Engineer: The target is the bacterial CRISPR-associated endoribonuclease Cas2.

Target sequence: MRFSYLVCYDICDDKRLRKVFQTMRGYGDHLQFSIFECQLTGRDLARCRADLAAIINHKEDQVLFVNLGPAEGRGDRVITALGKPYTAVDSPCIIV

Starting minibinder: SEIIRYQTKDGLAALEVDLETMRATLVLKKDVSESKKREFSRSVLKIVNFAFKNGIQIVRVVLQ

Predicted structure:
């Protein structure tokens, strides 16, 4: 079974960042700086994690894999919104 | 249903949570200047970690 994953990373070194980017191009689509959307099986996910683990500095870099749910049967994968600006609620909660 | 918006201080990432379901839309700035790209990466990881720690399930991403 294949799942949609959002892969988000913060890589502290430019050389490692380029390697992570090139690696991720083999797994999914580039959405935005340091963010990919991938359609992965459990085997694909394990391989991707292993490939990135061999590149990153485990003390200062971070990679998060966000399971968005099954790839099959989704109406939308990633929505690009245009037009209407954000209208925050009167008192939005700020994450510091 | 009630929607709560959490956002990073820099405004580059937000999480719109349906409190009935604890499901959320992750909202990311579509165009990020070169000078803000590292700040953006940190803000995205911060808000995703916040979701994980608070039992919030991200089910959709929007680029705005």
């Amino acid at each position: 079974m294949r799942f949609s994953y959002l892969v988000c990373y913060d890589i502290c070194d430019d050389k490692r960042l380029r390697k992570v980017f090139q690696t991720m191009r083999g797994y999914g689509d580039h959405l935005q700086f340091s963010i990919f959307e991938c359609q992965l099986t459990g085997r694909d996910l394990a391989r991707c994690r292993a490939d990135l683990a061999a590149i990153i500095n485990h003390k200062e870099d971070q990679v998060l894999f966000v399971n968005l749910g099954p790839a099959e049967g989704r109406g939308d994968r990633v929505i690009t919104a245009l037009g209407k600006p954000y209208t925050a609620v009167d008192s939005p909660c700020i994450i510091v | 249903s009630e929607i709560i918006r959490y956002q990073t201080k820099d405004g580059l990432a937000a999480l719109e949570v349906d409190l009935e379901t604890m499901r959320a839309t992750l909202v990311l700035k579509k165009d990020v200047s070169e000078s803000k790209k590292r700040e953006f990466s940190r803000s995205v990881l911060k808000i995703v970690n916040f979701a994980f720690k608070n039992g919030i399930q991200i089910v959709r991403v929007v680029l705005q």

Analyst: Every structure and binding outcome here is a computational prediction, not a measurement.

Engineer: Does the binder variant with p.Asp31His and p.Leu45Tyr show enhanced affinity over the starting design?

Analyst: No, predicted affinity is greatly diminished. Leu45, on the binder's helix, sits against target Cys8, Tyr9, Asp10, Gln62 and Leu64, while loop residue Asp31 only grazes target Gln32. The variant has no reliable placement. Tyrosine may be too bulky, but either substitution could be responsible.

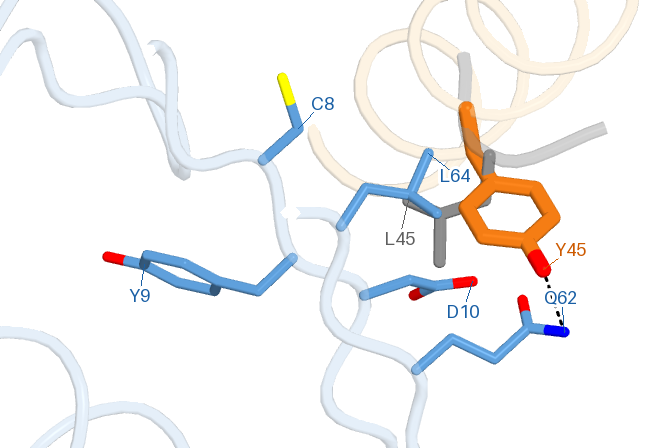
Binder p.Leu45Tyr near target Cys8, Asp10 and Leu64, with the old side chain gray, the new one orange and target residues blue. In every panel, a dashed line is a polar contact in that particular model; the text follows the consensus of the predictions, so the two can differ.

Engineer: Briefly: p.Glu16Lys with p.Leu45Phe, and binding?

Analyst: The pair severely impairs predicted binding. Strand residue 16 loses its faint touch on target Tyr86. Phe45 keeps leucine's neighbours, but the binder shifts, and its Arg5 and Gln7 lose backbone hydrogen bonds to target Cys93. Accommodating the ring may disturb contacts elsewhere.

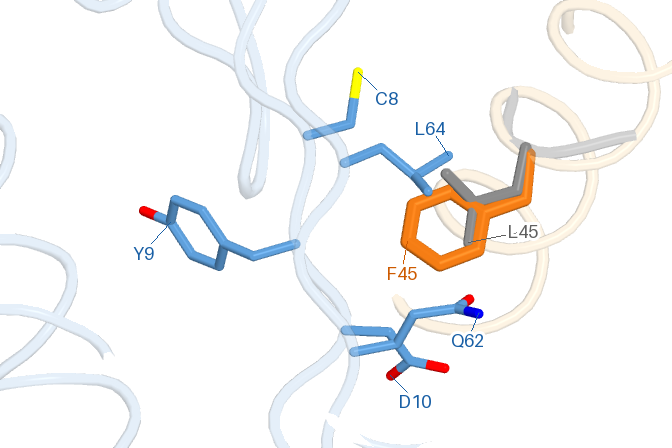
Binder p.Leu45Phe by target Cys8, Tyr9 and Leu64, with the old binder laid onto the new pose.

Engineer: Is p.Leu28Ile with p.Leu45Phe an upgrade?

Analyst: No, a large predicted downgrade. Binder strand residue 28 stays in marginal contact with target Ile35. Phe45 again keeps leucine's neighbours, and again the binder moves and loosens from target Pro92 and Cys93. The repeat casts suspicion on phenylalanine without isolating it.

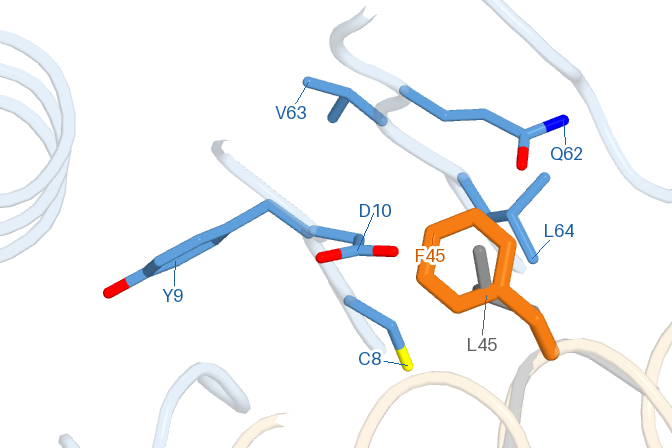
Binder p.Leu45Phe by target Gln62, Val63 and Leu64, with the old binder laid onto the new pose.

Engineer: Compared with the starting design, does p.Thr25Ile with p.Arg38His improve binding?

Analyst: Yes, predicted binding improves, making this the current lead. Strand residue Thr25 has no stable contact, whereas the more hydrophobic isoleucine rests on target Tyr86. On the helix, Arg38 brushes target Ile11, Cys12 and Phe33, and histidine brushes Asp10, Ile11, Asp14 and Leu17. The binder shifts and gives up some contact with target Pro92 and Cys93, so that loss is not always costly. The new hydrophobic packing may help, though the credit stays with the pair.

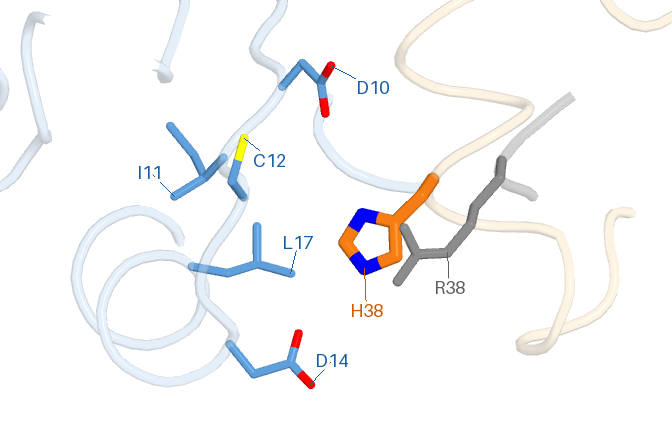
Binder p.Arg38His near target Asp10, Ile11, Asp14 and Leu17.

Engineer: Tell me whether the variant with p.Phe40Tyr and p.Leu45Glu gains or loses affinity.

Analyst: It loses a great deal of predicted affinity. In the lead, helix residue Phe40 lies against target Gln32 and Ile35; the variant yields no dependable arrangement. Both substitutions add polarity at packed positions, and glutamate would bring negative charge near target Asp10, which is plausibly unfavorable.

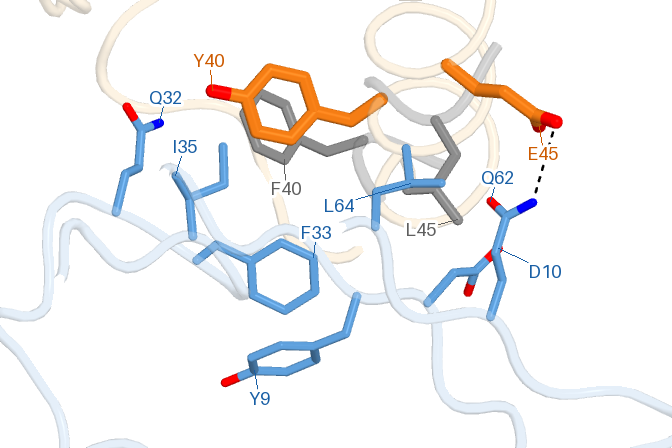
Binder p.Leu45Glu and p.Phe40Tyr near target Asp10, Gln32, Ile35 and Leu64.

Engineer: Does p.Phe40Leu with p.Leu45Ile enhance affinity over the current lead?

Analyst: No, predicted affinity is diminished. Leu40 keeps target Gln32 and Ile35 and adds Phe33. Ile45 retains target Gln62 and Leu64 but releases Cys8, Tyr9 and Asp10. Both remain hydrophobic, so shape may be what matters.

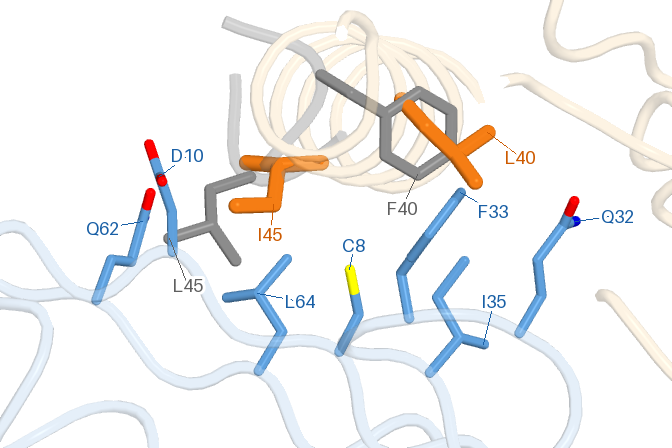
Binder p.Leu45Ile and p.Phe40Leu beside target Phe33, Ile35, Gln62 and Leu64.

Engineer: Briefly: p.Ile3Glu with p.Ile58Val, and binding?

Analyst: They impair it in the prediction. Position 3, on the binder's first strand, loses a light touch on target Val89. Loop residue Ile58 spans target Val66 and Leu68, but the shorter valine reaches only Leu68, and the pose moves. Reduced hydrophobic contact is a plausible cause.

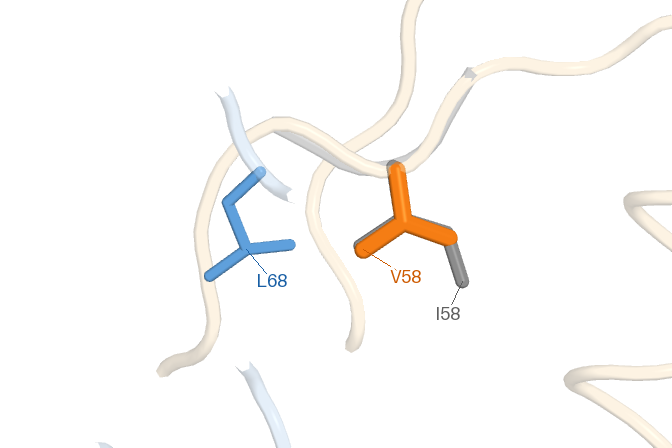
Binder p.Ile58Val beside target Leu68, with the old binder laid onto the new pose.

Engineer: Is p.Glu16Lys with p.Leu45Ile an upgrade?

Analyst: No, more of a predicted sidegrade, so the lead stays. Lys16 again makes no lasting contact. In a shifted pose, Ile45 holds target Cys8, Tyr9 and Leu64 but not Asp10 or Gln62. Both seem tolerable, which points toward Phe45 and Leu40 as the liabilities in their earlier pairings.

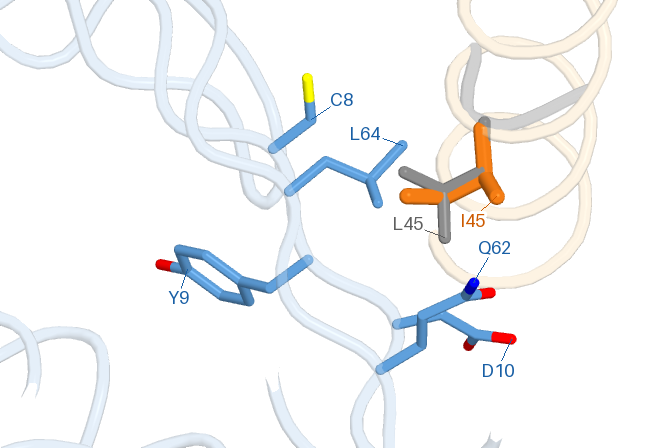
Binder p.Leu45Ile by target Cys8, Tyr9 and Leu64, with the old binder laid onto the new pose.

Engineer: Against the current lead, does p.Asp18Gln with p.Ser33Pro improve binding?

Analyst: No, predicted binding is on a par. On the binder's second strand, the longer Gln18 reaches target Leu82, which aspartate does not steadily do. Loop residue 33 only skims target Phe33 either way. An added contact need not bring a benefit.

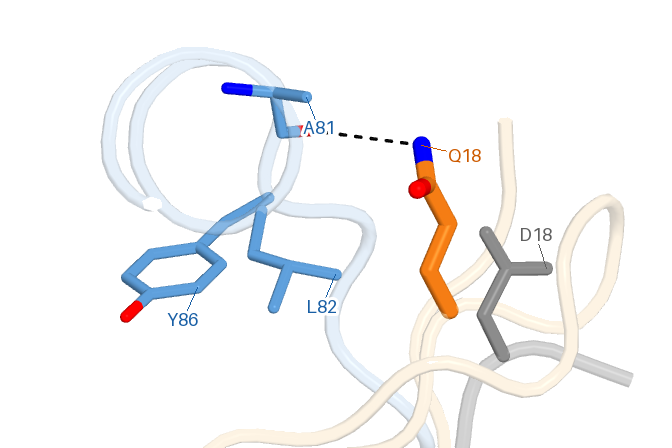
Binder p.Asp18Gln near target Ala81, Leu82 and Tyr86.

Engineer: Tell me whether p.Leu45Ile with p.Phe52Met gains or loses affinity.

Analyst: It gains predicted affinity and becomes the current lead. Ile45 again keeps target Cys8, Tyr9 and Leu64 while dropping Asp10 and Gln62. Helix position 52 has no persistent target contact before or after. Elsewhere, binder Asp18 and Ile25 settle against target Leu82. Methionine might act indirectly, but the local contacts don't explain the gain.

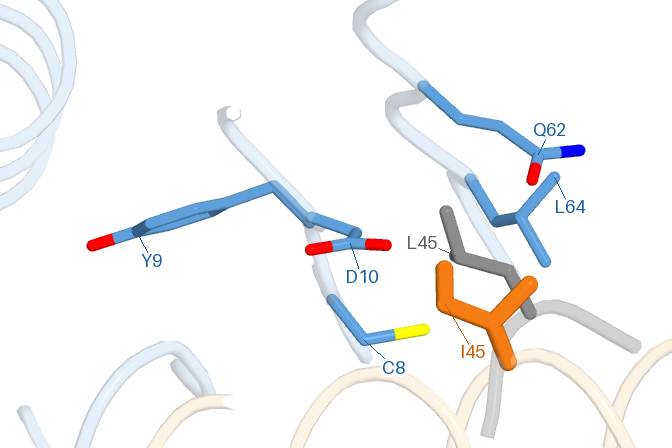
Binder p.Leu45Ile beside target Cys8, Tyr9 and Leu64.

Engineer: Does the variant with p.Glu2Lys and p.Glu20Gln show enhanced affinity?

Analyst: No, predicted affinity is comparable. Both are binder loop positions. Glu2 just brushes target Thr87 and Val89, and lysine loses that touch, while position 20 stays uninvolved. Charge this far from the main contacts seems to matter little.

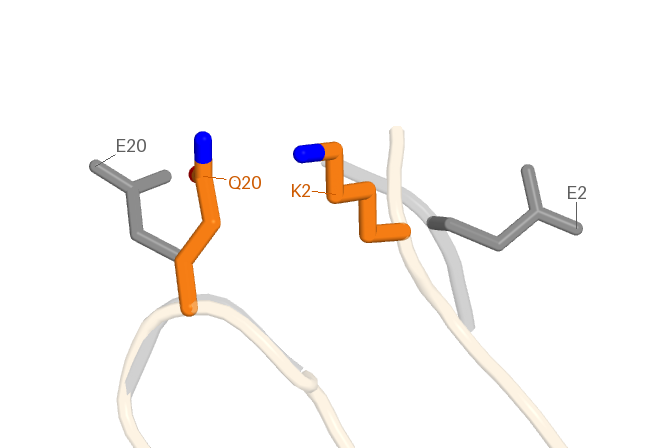
Binder p.Glu2Lys and p.Glu20Gln, with the old binder laid onto the new pose and no target residue close enough to draw.

Engineer: Briefly: p.Ser41Pro and binding?

Analyst: It improves predicted binding, and this single substitution is carried into the current lead. Helix residue Ser41 touches target Asp10 and hydrogen-bonds to Ser34; proline simply nestles against Ser34. Binder Arg42 gains a salt bridge with target Asp10, and Ile45 trades target Cys8 and Tyr9 for Gln62. Proline often disrupts helices, but here its rigid ring may reseat the helix in a way that favors the charge pair.

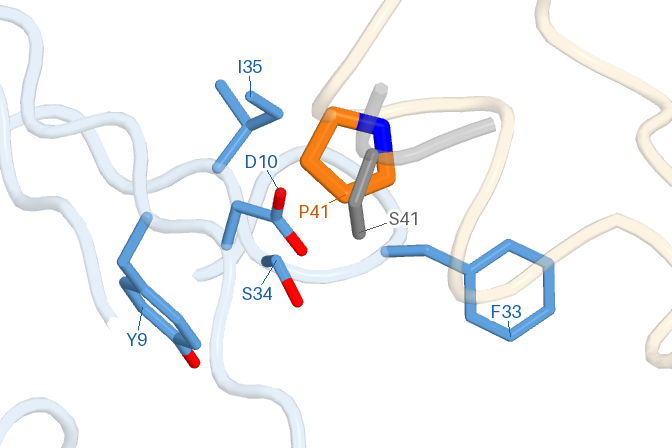
Binder p.Ser41Pro near target Asp10, Phe33 and Ser34.

Engineer: Is p.Leu28Ile with p.Pro41Ser an upgrade?

Analyst: No, a predicted downgrade. Serine recovers its contacts with target Asp10 and Ser34 but undoes the previous favorable step. Leu28 now packs against target Ile35, whereas isoleucine only grazes Gln32, so its different branching may also cost something.

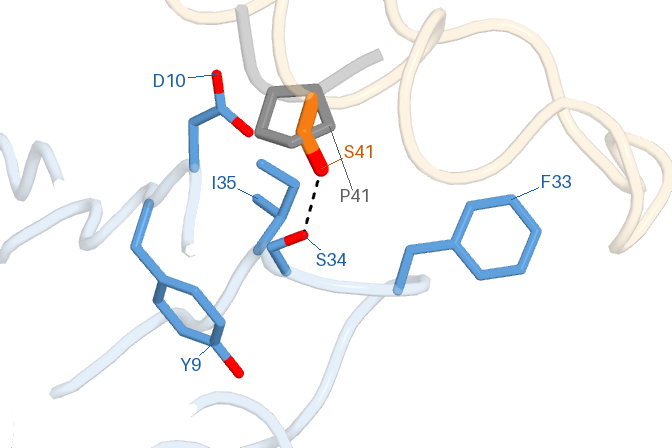
Binder p.Pro41Ser near target Asp10, Ser34 and Ile35.

Engineer: Compared with the current lead, does p.Ile45Arg with p.Ile58Phe improve binding?

Analyst: No, predicted binding declines sharply. Arg45 forms a salt bridge with target Asp10 and a hydrogen bond to Gln62, while still touching Leu64. Position 58 swaps target Leu68 for Val66. The binder shifts and loses packing on target Leu82 and Tyr86, suggesting that the new polar bonds don't compensate for accommodating larger side chains.

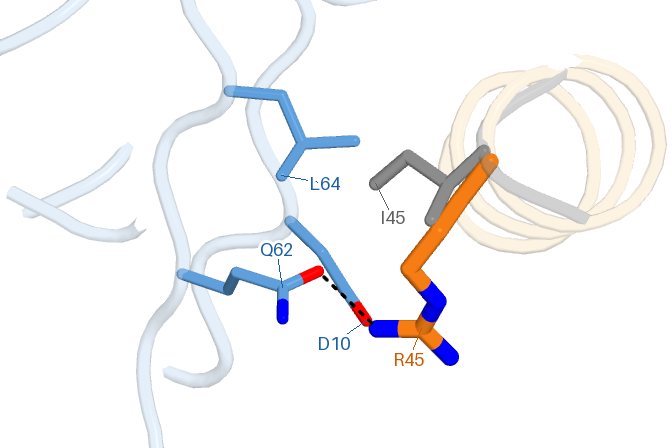
Binder p.Ile45Arg by target Asp10, Gln62 and Leu64, with the old binder laid onto the new pose.

Engineer: Tell me whether p.Ile4Gly with p.Lys37Leu gains or loses affinity.

Analyst: It is predicted to lose affinity heavily. Glycine removes Ile4's packing against target Ile95 and may loosen the binder's first strand. On the helix, leucine keeps Lys37's contact with target Phe33 but cannot replace its salt bridge to Asp14. Either loss could matter.

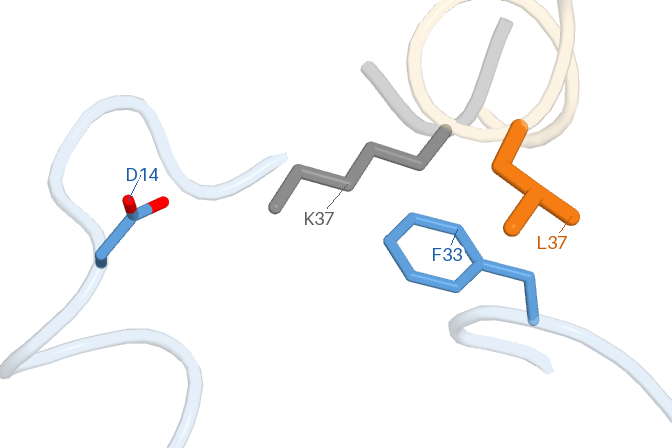
Binder p.Lys37Leu beside target Asp14 and Phe33.

Engineer: Does p.Val32Arg with p.Arg60Gln enhance affinity over the current lead?

Analyst: No, predicted affinity is much diminished. Binder loop residue Val32 lies against target Gln32 and Phe33; arginine abandons Phe33 and hydrogen-bonds to the target's Leu31 backbone. On the last strand, Arg60 packs against target Ile79, which glutamine scarcely reaches. Both give up nonpolar contact, a likely cost.

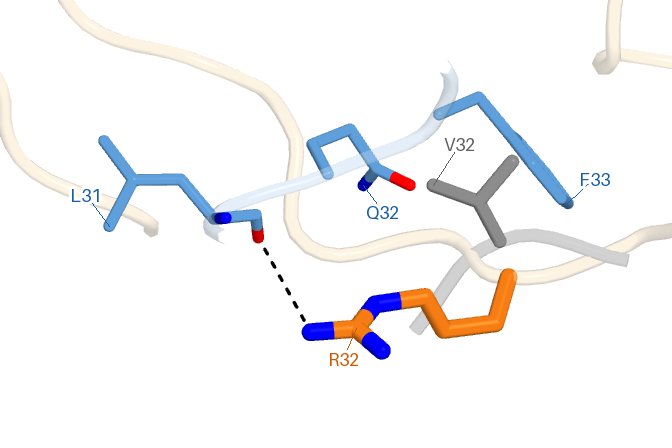
Binder p.Val32Arg near target Leu31, Gln32 and Phe33.

Engineer: Briefly: p.Ile45Val and binding?

Analyst: It severely impairs predicted binding. Valine keeps target Leu64 but loses Gln62, and binder Arg5 leaves target Tyr86. Removing just one carbon suffices, suggesting that valine underfills a site with a narrow size preference.

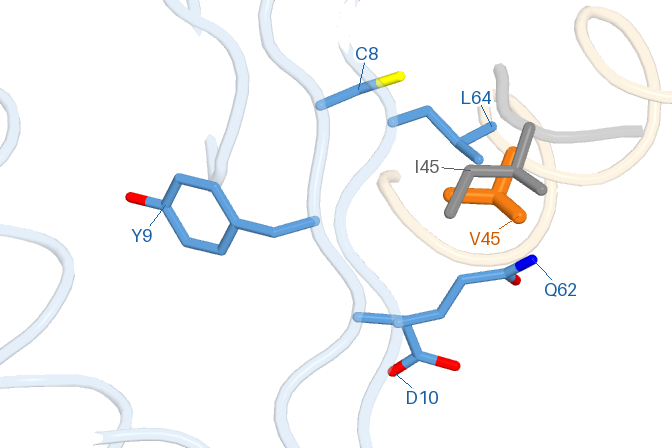
Binder p.Ile45Val beside target Gln62 and Leu64.

Engineer: Is p.Lys9Ser an upgrade?

Analyst: No, a predicted sidegrade. Binder loop residue Lys9 rests against target Asp90, while serine only brushes Ile95 and Val96. That lysine contact appears dispensable. Binder Arg5 leaves target Tyr86 here too, so that loss alone is unlikely to explain the Val45 result.

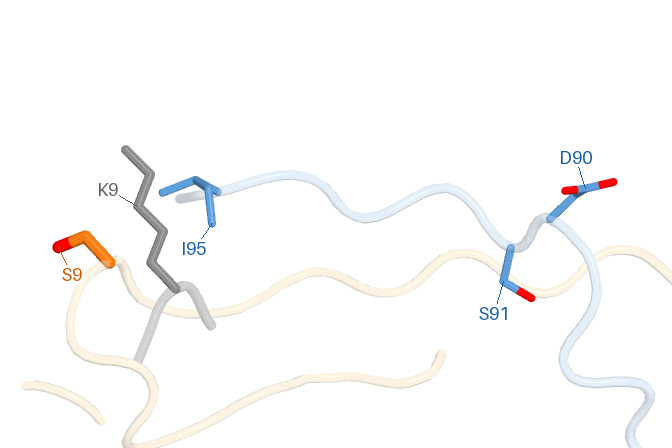
Binder p.Lys9Ser near target Asp90, Ser91 and Ile95.

Engineer: Against the current lead, does p.Ile25Thr with p.Pro41Ser improve binding?

Analyst: No, predicted binding declines. Both restore starting residues. Threonine loses Ile25's packing on target Ile79 and Leu82. Ser41 hydrogen-bonds to target Ser34, but the pose shifts and binder Arg42 no longer packs against target Asp10. This fits the earlier gains, without separating their contributions.

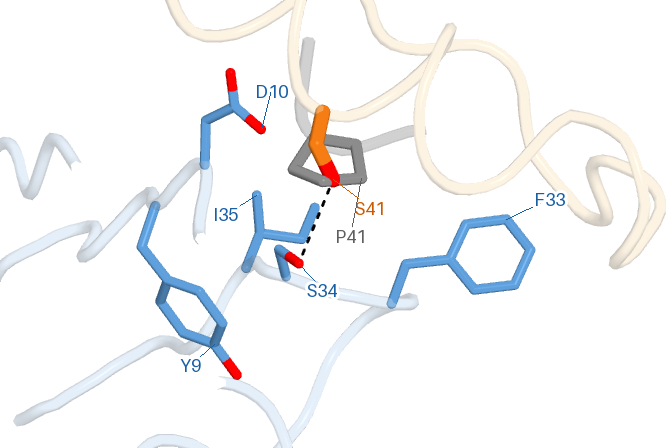
Binder p.Pro41Ser beside target Asp10, Phe33 and Ser34.

Engineer: Which design comes out best overall?

Analyst: The one carrying p.Thr25Ile, p.Arg38His, p.Ser41Pro, p.Leu45Ile and p.Phe52Met. It is predicted to bind far better than the start, with a confidently modelled interface.

Final sequence: SEIIRYQTKDGLAALEVDLETMRAILVLKKDVSESKKHEFPRSVIKIVNFAMKNGIQIVRVVLQ

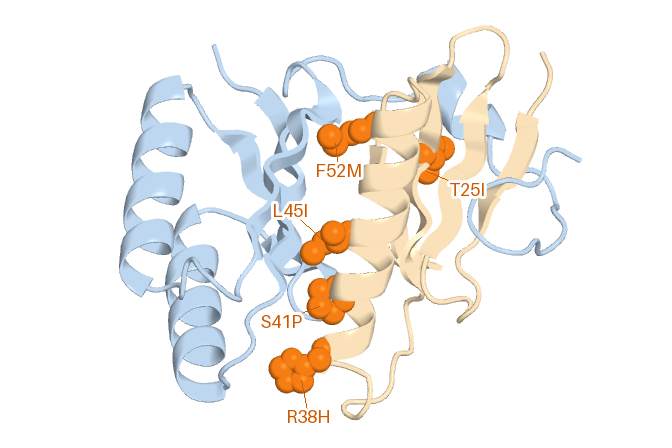
The final complex, with the target pale blue, the binder pale orange and side chains that differ from the start as orange spheres.

Engineer: What does this target want from a binder?

Analyst: The predictions favor a closely fitted, mostly hydrophobic helix face. Binder position 45, against target Gln62 and Leu64, suits isoleucine or leucine. Proline is favored at 41 against target Ser34, and Phe40 is worth keeping over target Gln32, Phe33 and Ile35. Beside these, binder Lys37 and Arg42 supply positive charge for target Asp14 and Asp10.

Beyond the helix, the favored design places binder Ile25 on target Ile79 and Leu82, Leu28 on Ile35, Val32 on Phe33, Ile58 on Leu68, Ile4 on Ile95 and Arg60 along Ile79. That evidence comes from paired substitutions, so individual roles are less certain. Binder positions 2, 9, 16, 18, 20 and 33 appear tolerant of the changes tried.

The predictions argue against valine at binder position 45, and every variant with an aromatic or charged residue there also fares much worse. More broadly, they discourage giving up fitted nonpolar packing for an extra hydrogen bond or salt bridge.